# Interface substitutions in a minibinder against Hcp

The target was Hcp, a type VI secretion system tube protein from Alphaproteobacteria.

Target sequence: MAVDMFLEIKECPGESTKKGHEGQIDITSFSFGAVQSGSFARGGAGGGAGKAEFQDISVVKEVDKSSPKLFQACAAGTHFGKATIYVRKAGDKPLEYYKVELSDLIVSSVQNSGSAGGDAVMESITFNTAKINFTYVEQDAKGGAGKTVTAGYDVRAGEKV

Starting binder sequence: SELRRIAREFERAIERGDFREAQRLARAFERAALREVRGEERRRLRLVFHFYFSLIARASPSQQRQALQQLLGHMRQFIFFQQ

All structures and statements about binding below came from computation, not from experimental measurement.

## 1. Positions 43 and 74

Changing binder arginine 43 to tyrosine and histidine 74 to threonine was expected to reduce affinity. In the parent sequence, the best design at any given stage, Arg43 on helix 3 formed a salt bridge with target Glu62. His74, on helix 4, hydrogen-bonded to target Ser29 and Ser58 and lay against the surrounding strands. The mutant could not be placed reliably, but the missing charge and threonine's shorter reach were both plausible causes.

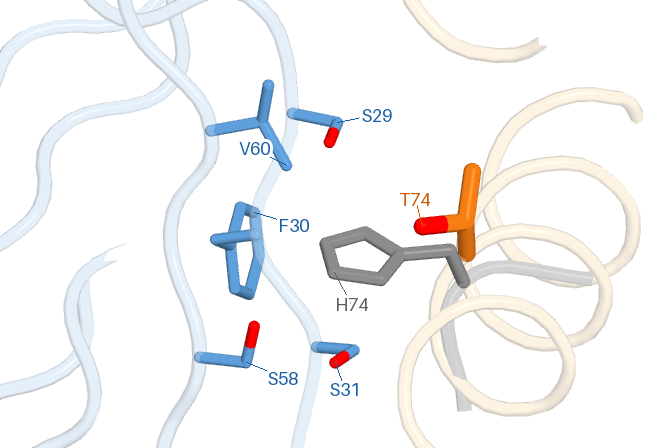
Histidine 74 to threonine near target Ser29, Ser58 and Val60, with the old side chain gray, the new one orange and target residues blue. Throughout, dashed lines are the polar contacts of just the one model drawn; the description keeps to bonds found in a majority of the models.

## 2. Positions 66, 70 and 74

A mutant combining glutamine 66 to threonine, glutamine 70 to histidine and histidine 74 to threonine was also expected to reduce affinity. All three lay on helix 4, where Gln66 had only grazed target Gln111 and Gln70 had hydrogen-bonded to target Ser124. No dependable binding mode emerged. Thr74 was shared with the previous mutant, which cast suspicion on it without isolating it.

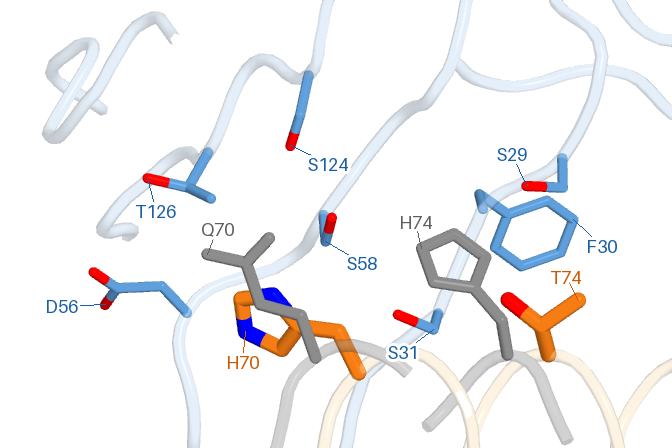
Histidine 74 to threonine and glutamine 70 to histidine, beside target Ser29, Ser58 and Ser124.

## 3. Positions 44 and 47

Arginine 44 to isoleucine with leucine 47 to histidine was expected to reduce affinity greatly. From helix 3, Arg44 had formed a salt bridge with target Asp4, bonded to the Val3 backbone and rested on Thr28, while binder Leu47 covered target Met122. The mutant's position was uncertain, but it presumably suffered from removing a charge pair and setting a polar ring opposite a hydrophobic side chain.

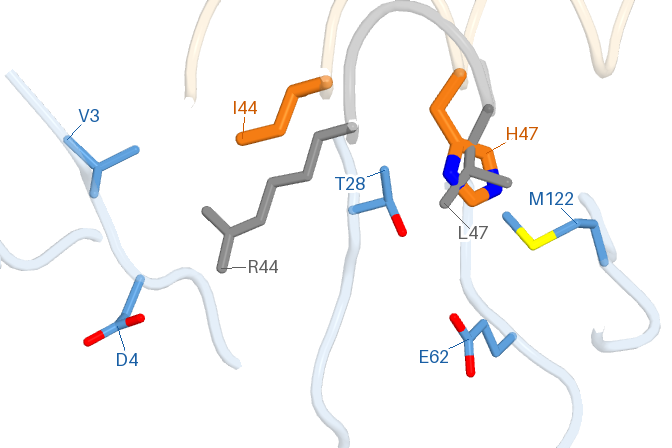
Arginine 44 to isoleucine and leucine 47 to histidine, with target Val3, Asp4, Thr28 and Met122.

## 4. Positions 55 and 70

Reduced affinity was predicted for leucine 55 to valine together with glutamine 70 to threonine. Leu55, on helix 3, had leaned against target Gln111, and Gln70 had reached target Ser124. The shorter, β-branched replacements may have fallen short of these partners or suited the helices less well, although the modelled complex was too uncertain to tell.

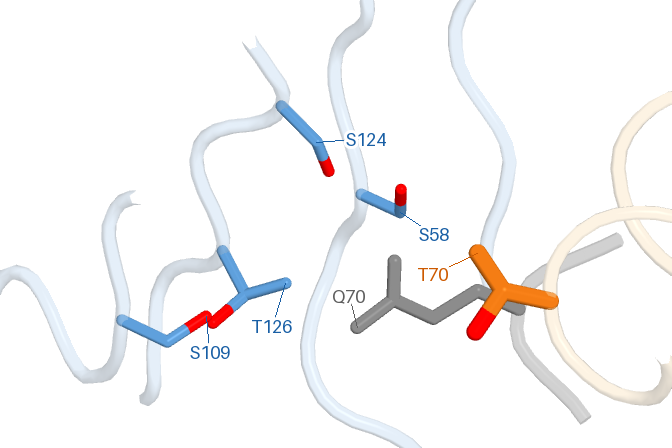
Glutamine 70 to threonine, with target Ser58, Ser124 and Thr126.

## 5. Positions 74 and 81

Histidine 74 to asparagine, paired with phenylalanine 81 to tyrosine, was expected to reduce affinity. Asn74 kept the hydrogen bond to target Ser29 but lost the one to Ser58, along with the ring's broad packing. Late in helix 4, Phe81 had contacted target Phe30, Val87, Tyr97 and Tyr98, whereas Tyr81 met target Met5 and Tyr97. Thinner packing at either site could have accounted for the result.

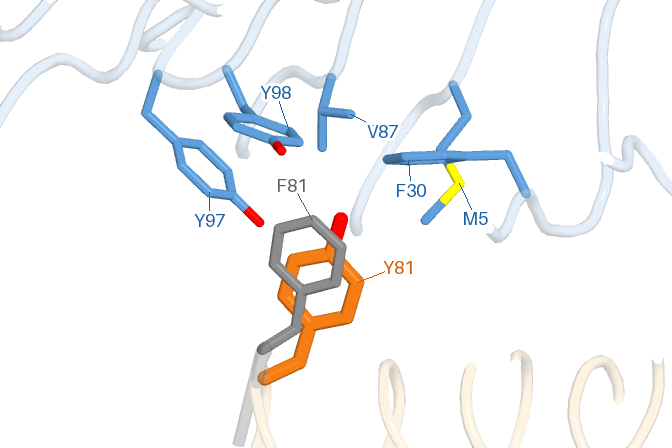
Phenylalanine 81 to tyrosine among target Met5, Phe30, Val87, Tyr97 and Tyr98.

## 6. Positions 41, 51 and 81

Together, glutamate 41 to tyrosine, phenylalanine 51 to arginine and phenylalanine 81 to methionine were expected to reduce affinity. On helix 3, Glu41 had engaged target Met1 and Ala2, and Phe51 had lain across target Ser113, Met122, Glu123 and Ser124. The mutant gave no trustworthy arrangement. Burying a charge at position 51 was one possible cost, inseparable here from the other substitutions.

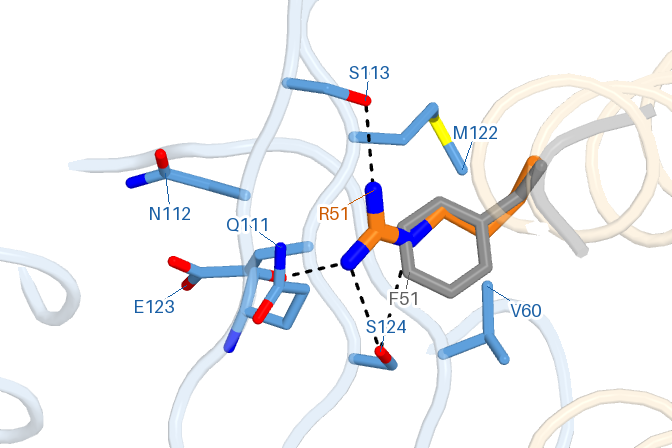
Phenylalanine 51 to arginine, facing target Ser113, Met122, Glu123 and Ser124.

## 7. Positions 48, 70 and 81

Valine 48 to arginine, glutamine 70 to phenylalanine and phenylalanine 81 to glutamine were jointly expected to reduce affinity sharply. Val48, on helix 3, had made a compact hydrophobic contact with target Val60, where a long, charged side chain probably fitted poorly. The other substitutions removed a hydrogen-bonding amide and an aromatic ring. New contacts could not be assigned with confidence.

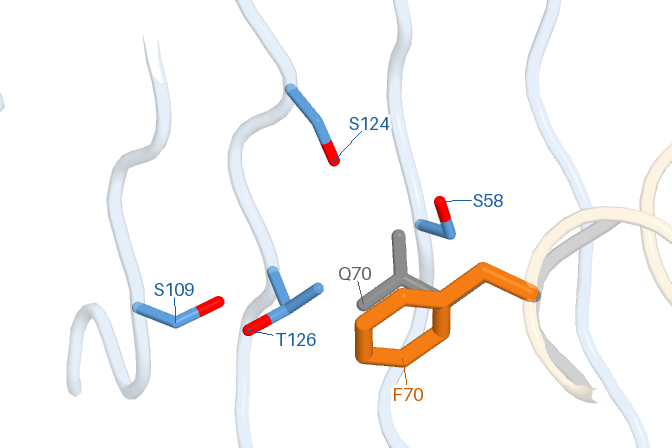
Glutamine 70 to phenylalanine, overlaid on the parent's pose near target Ser58, Ser124 and Thr126.

## 8. Positions 44, 77 and 80

The mutant carrying arginine 44 to glutamate, glutamine 77 to arginine and phenylalanine 80 to methionine had reduced predicted affinity. Glu44 still touched target Thr28 but lost the links to Val3 and Asp4. On helix 4, Arg77 gained hydrogen bonds to target Ser29 and the Phe30 backbone, position 80 made no lasting contact in either form, and Phe81 slipped off target Tyr97. Charge reversal near target Asp4 may have outweighed the new bonds.

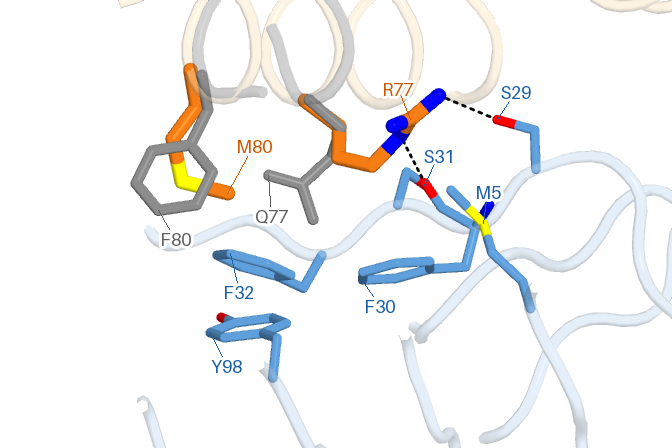
Glutamine 77 to arginine and phenylalanine 80 to methionine, with target Ser29, Phe30 and Tyr98.

## 9. Positions 41 and 55

Glutamate 41 to arginine plus leucine 55 to lysine was expected to reduce affinity, so the starting design remained the parent sequence. Arg41 kept contact with target Ala2 but not Met1, and Lys55 still lay against target Gln111. Elsewhere, binder Arg44 lost its bonds to target Val3 and Asp4, and binder Gln70 its bond to target Ser124, suggesting that part of the cost was indirect.

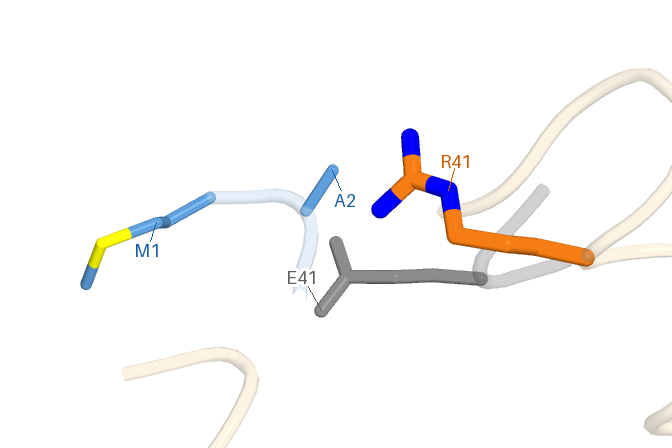
Glutamate 41 to arginine beside target Met1 and Ala2.

## 10. Positions 51 and 81

Phenylalanine 51 to histidine with phenylalanine 81 to leucine was expected to enhance affinity greatly, and this mutant became the parent sequence. His51 preserved ring packing on target Met122, Glu123 and Ser124, reached Asn112, and added hydrogen bonds to Ser113 and to both the side chain and backbone of Ser124. A polar ring appeared to suit these serines, whose hydroxyls phenylalanine could cover but not satisfy.

Leu81 retained only faint contacts, and binder Glu41 and Gln70 lost their hydrogen bonds, while Val48 and His74 extended their packing to target Thr28 and Val59, respectively. The contacts pointed towards His51, though neither substitution was tested alone.

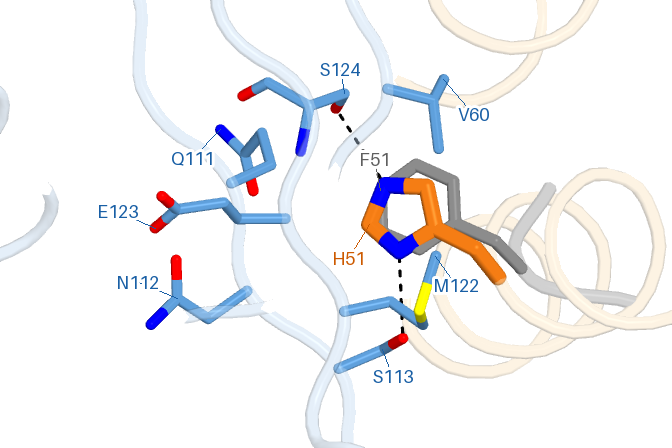
Phenylalanine 51 to histidine, with target Asn112, Ser113, Met122 and Ser124.

## 11. Positions 73 and 83

With glycine 73 to asparagine and glutamine 83 to aspartate, predicted affinity fell steeply. Gly73, on helix 4, had merely brushed target Ser31, whereas Asn73 hydrogen-bonded to target Gln55. The terminal Asp83 gave up a marginal contact with target Met1, and binder Gln77 gained packing against target Ser31. These contacts did not explain the loss.

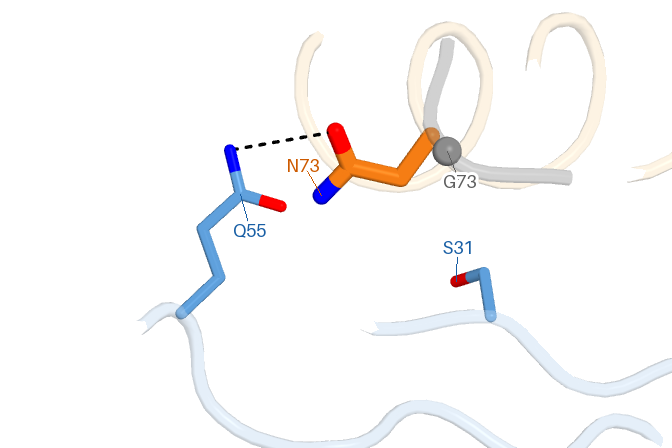
Glycine 73 to asparagine near target Ser31 and Gln55.

## 12. Positions 47 and 74

Leucine 47 to arginine and histidine 74 to glutamine were expected to reduce affinity by a wide margin. Arg47 stayed on target Met122 and formed a salt bridge with Glu62, but binder Arg43 and Arg44 lost theirs to target Glu62 and Asp4. The new pair thus seemed to displace existing ones. Gln74, like asparagine earlier, kept only the bond to target Ser29, suggesting that an amide could not stand in for the ring.

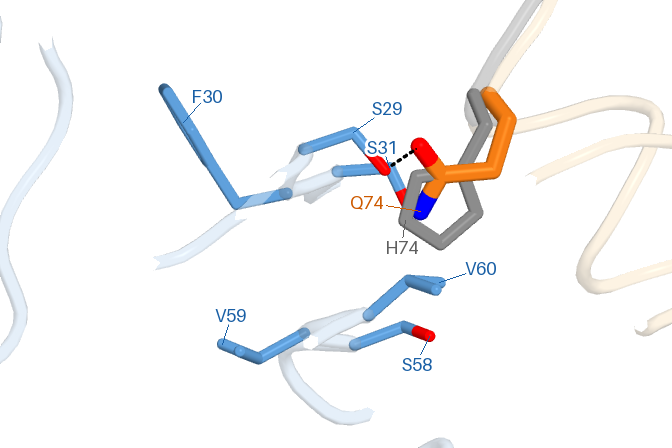
Histidine 74 to glutamine, with target Ser29, Phe30, Ser58 and Val60.

## 13. Positions 41, 51 and 70

For glutamate 41 to asparagine, histidine 51 to lysine and glutamine 70 to methionine, the expectation was greatly reduced affinity. No reliable complex was obtained. Glu41 had rested only on target Ala2 and Gln70 had scarcely met the target, so His51 had the most contacts to lose. A flexible, charged lysine was unlikely to reproduce its flat packing and hydrogen bonds.

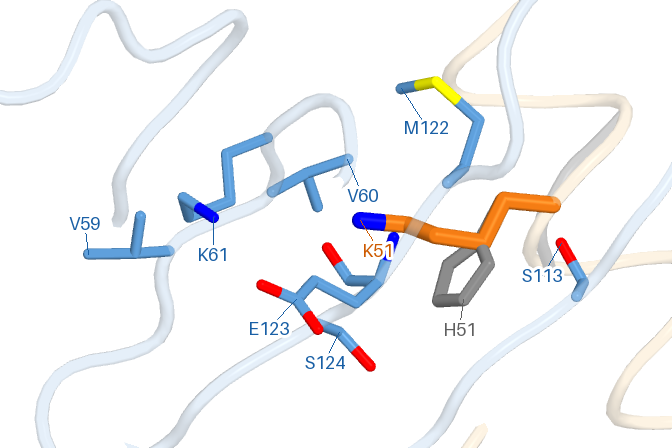
Histidine 51 to lysine, overlaid on the parent's pose near target Ser113, Met122 and Ser124.

## 14. Positions 41 and 51

Glutamate 41 to arginine, combined with the reversion of histidine 51 to phenylalanine, was expected to reduce affinity strongly. Position 41 kept its contact with target Ala2. Phe51 covered much the same patch as histidine without bonding to target Ser113 or Ser124, and binder Tyr52 lost a hydrogen bond to target Ser58. Gains by binder Gln70 at target Ser124 and binder Phe80 at target Tyr98 evidently did not compensate. This supported a role for the histidine's bonds, although Arg41 may have contributed.

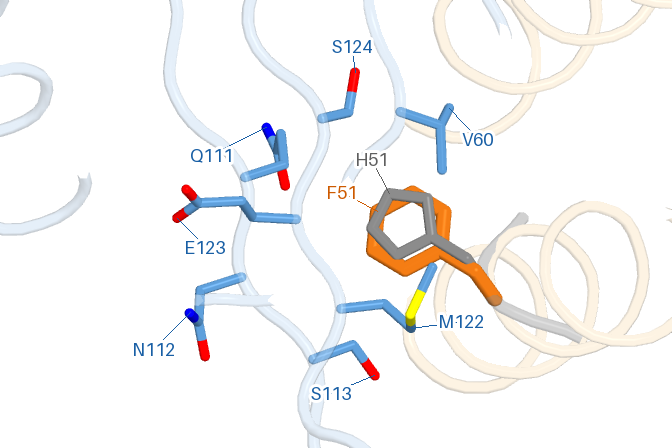
Histidine 51 to phenylalanine against target Ser113, Met122, Glu123 and Ser124.

## 15. Positions 41 and 70

Glutamate 41 to tyrosine and glutamine 70 to tyrosine were expected to enhance affinity, and both were carried forward. Tyr41 extended its contact from target Ala2 to Val3 and Ala90 and donated a hydrogen bond to Asp4, which a charged glutamate could not do. Tyr70 settled against target Gln55, Ser58 and Thr126. Binder Phe80 and Gln82 also engaged target Tyr98 and Met1, respectively, while binder Arg44 lost its bond to target Val3. Broader contact overall was a likely explanation.

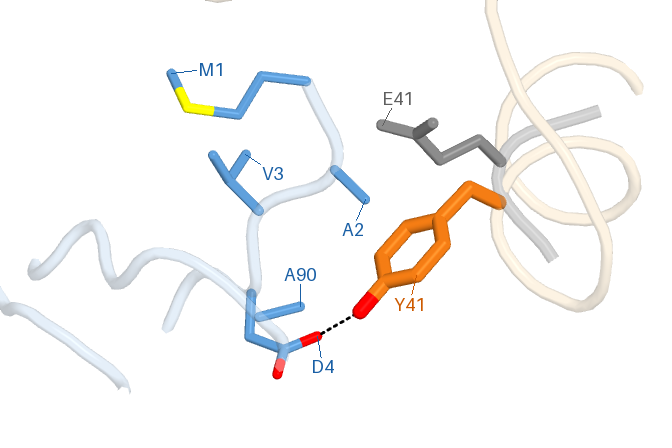
Glutamate 41 to tyrosine, with target Ala2, Val3, Asp4 and Ala90.

## 16. Positions 41 and 77

Returning tyrosine 41 to glutamate while changing glutamine 77 to methionine was expected to leave affinity essentially unchanged, and the parent sequence was kept. Glu41 touched only target Ala2, but binder Arg44 recovered its bond to the target Val3 backbone. Met77 lay on target Phe30, as glutamine had. Either Tyr41 mattered less than its contacts implied, or the other changes offset its removal.

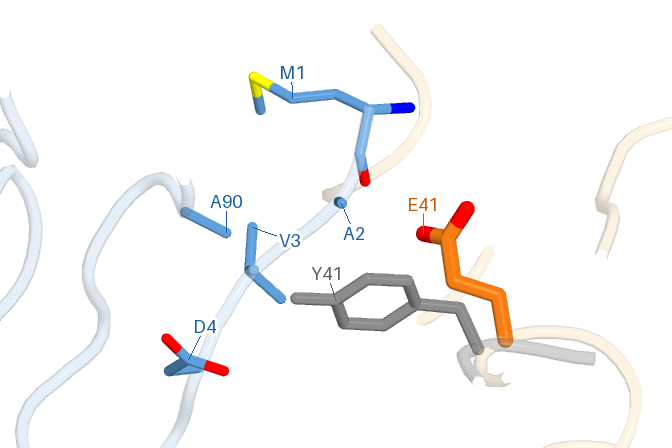
Tyrosine 41 to glutamate, with target Ala2, Val3, Asp4 and Ala90.

## 17. Positions 60, 70 and 77

Serine 60 to asparagine, tyrosine 70 to glutamate and glutamine 77 to methionine were together expected to enhance affinity, giving a new parent sequence. Position 60, in a loop, had no persistent target contact before or after. Glu70 only skimmed the strands on which tyrosine had rested, while Met77 reached target Phe32 as well as Phe30. Methionine's flexible, nonpolar chain suited these aromatic partners, but it had also been present in the preceding neutral mutant, so the source of the gain remained unclear.

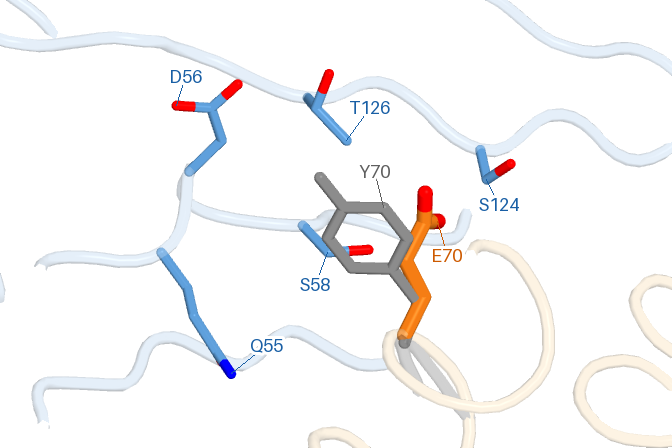
Tyrosine 70 to glutamate near target Gln55, Ser58, Ser124 and Thr126.

## 18. Positions 43 and 70

Arginine 43 to tyrosine with glutamate 70 to threonine was expected to reduce affinity, and neither was retained. Arg43 had formed salt bridges with target Glu62 and Asp119, whereas Tyr43 hardly reached target Glu62 and Ala120. Position 70 remained marginal. Binder Glu40 came close to the like-charged target Asp4, although binder Leu81 gained a backbone hydrogen bond to target Tyr97. Poorer charge complementarity was the most plausible reading.

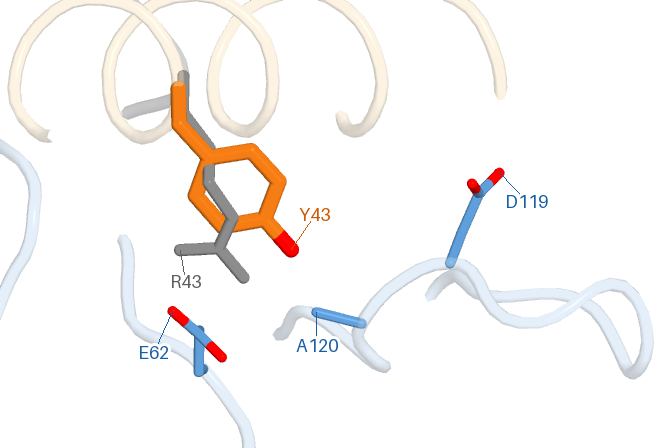
Arginine 43 to tyrosine beside target Glu62, Asp119 and Ala120.

## The resulting design and the preferences of Hcp

Mutant 17 was the best design overall, with predicted affinity greatly enhanced over the start. It carried glutamate 41 to tyrosine, phenylalanine 51 to histidine, serine 60 to asparagine, glutamine 70 to glutamate, glutamine 77 to methionine and phenylalanine 81 to leucine.

Final binder sequence: SELRRIAREFERAIERGDFREAQRLARAFERAALREVRGEYRRRLRLVFHHYFSLIARANPSQQRQALQELLGHMRMFIFLQQ

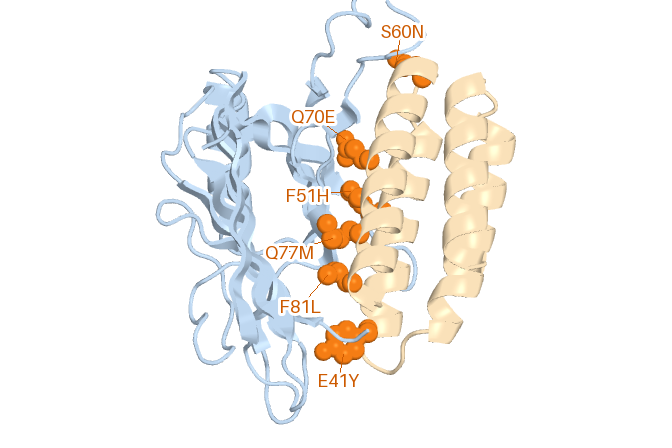
The final complex, with the target pale blue, the binder pale orange and side chains differing from the start as orange spheres.

Because substitutions always came in groups, preferences at single positions were inferred. The predictions favored histidine at binder positions 51 and 74, where a polar ring could both lie against the target's strands and hydrogen-bond to their serines. They also favored arginine at 43 and 44, opposite target Glu62, Asp119 and Asp4. Nonpolar side chains completed the interface: Leu47 on target Met122, Val48 on target Val60, Leu55 on target Gln111, and Met77 on target Phe30 and Phe32.

Other binder positions seemed more permissive: 41 accepted tyrosine or glutamate, 70 needed no close contact, and 81 did not require an aromatic ring. The predictions disfavored mutants that replaced either histidine, removed either arginine, or introduced positive charge at 41, 47, 48, 51 or 55. Above all, they favored preserving the histidine and arginine contacts over trading them for a new bond elsewhere.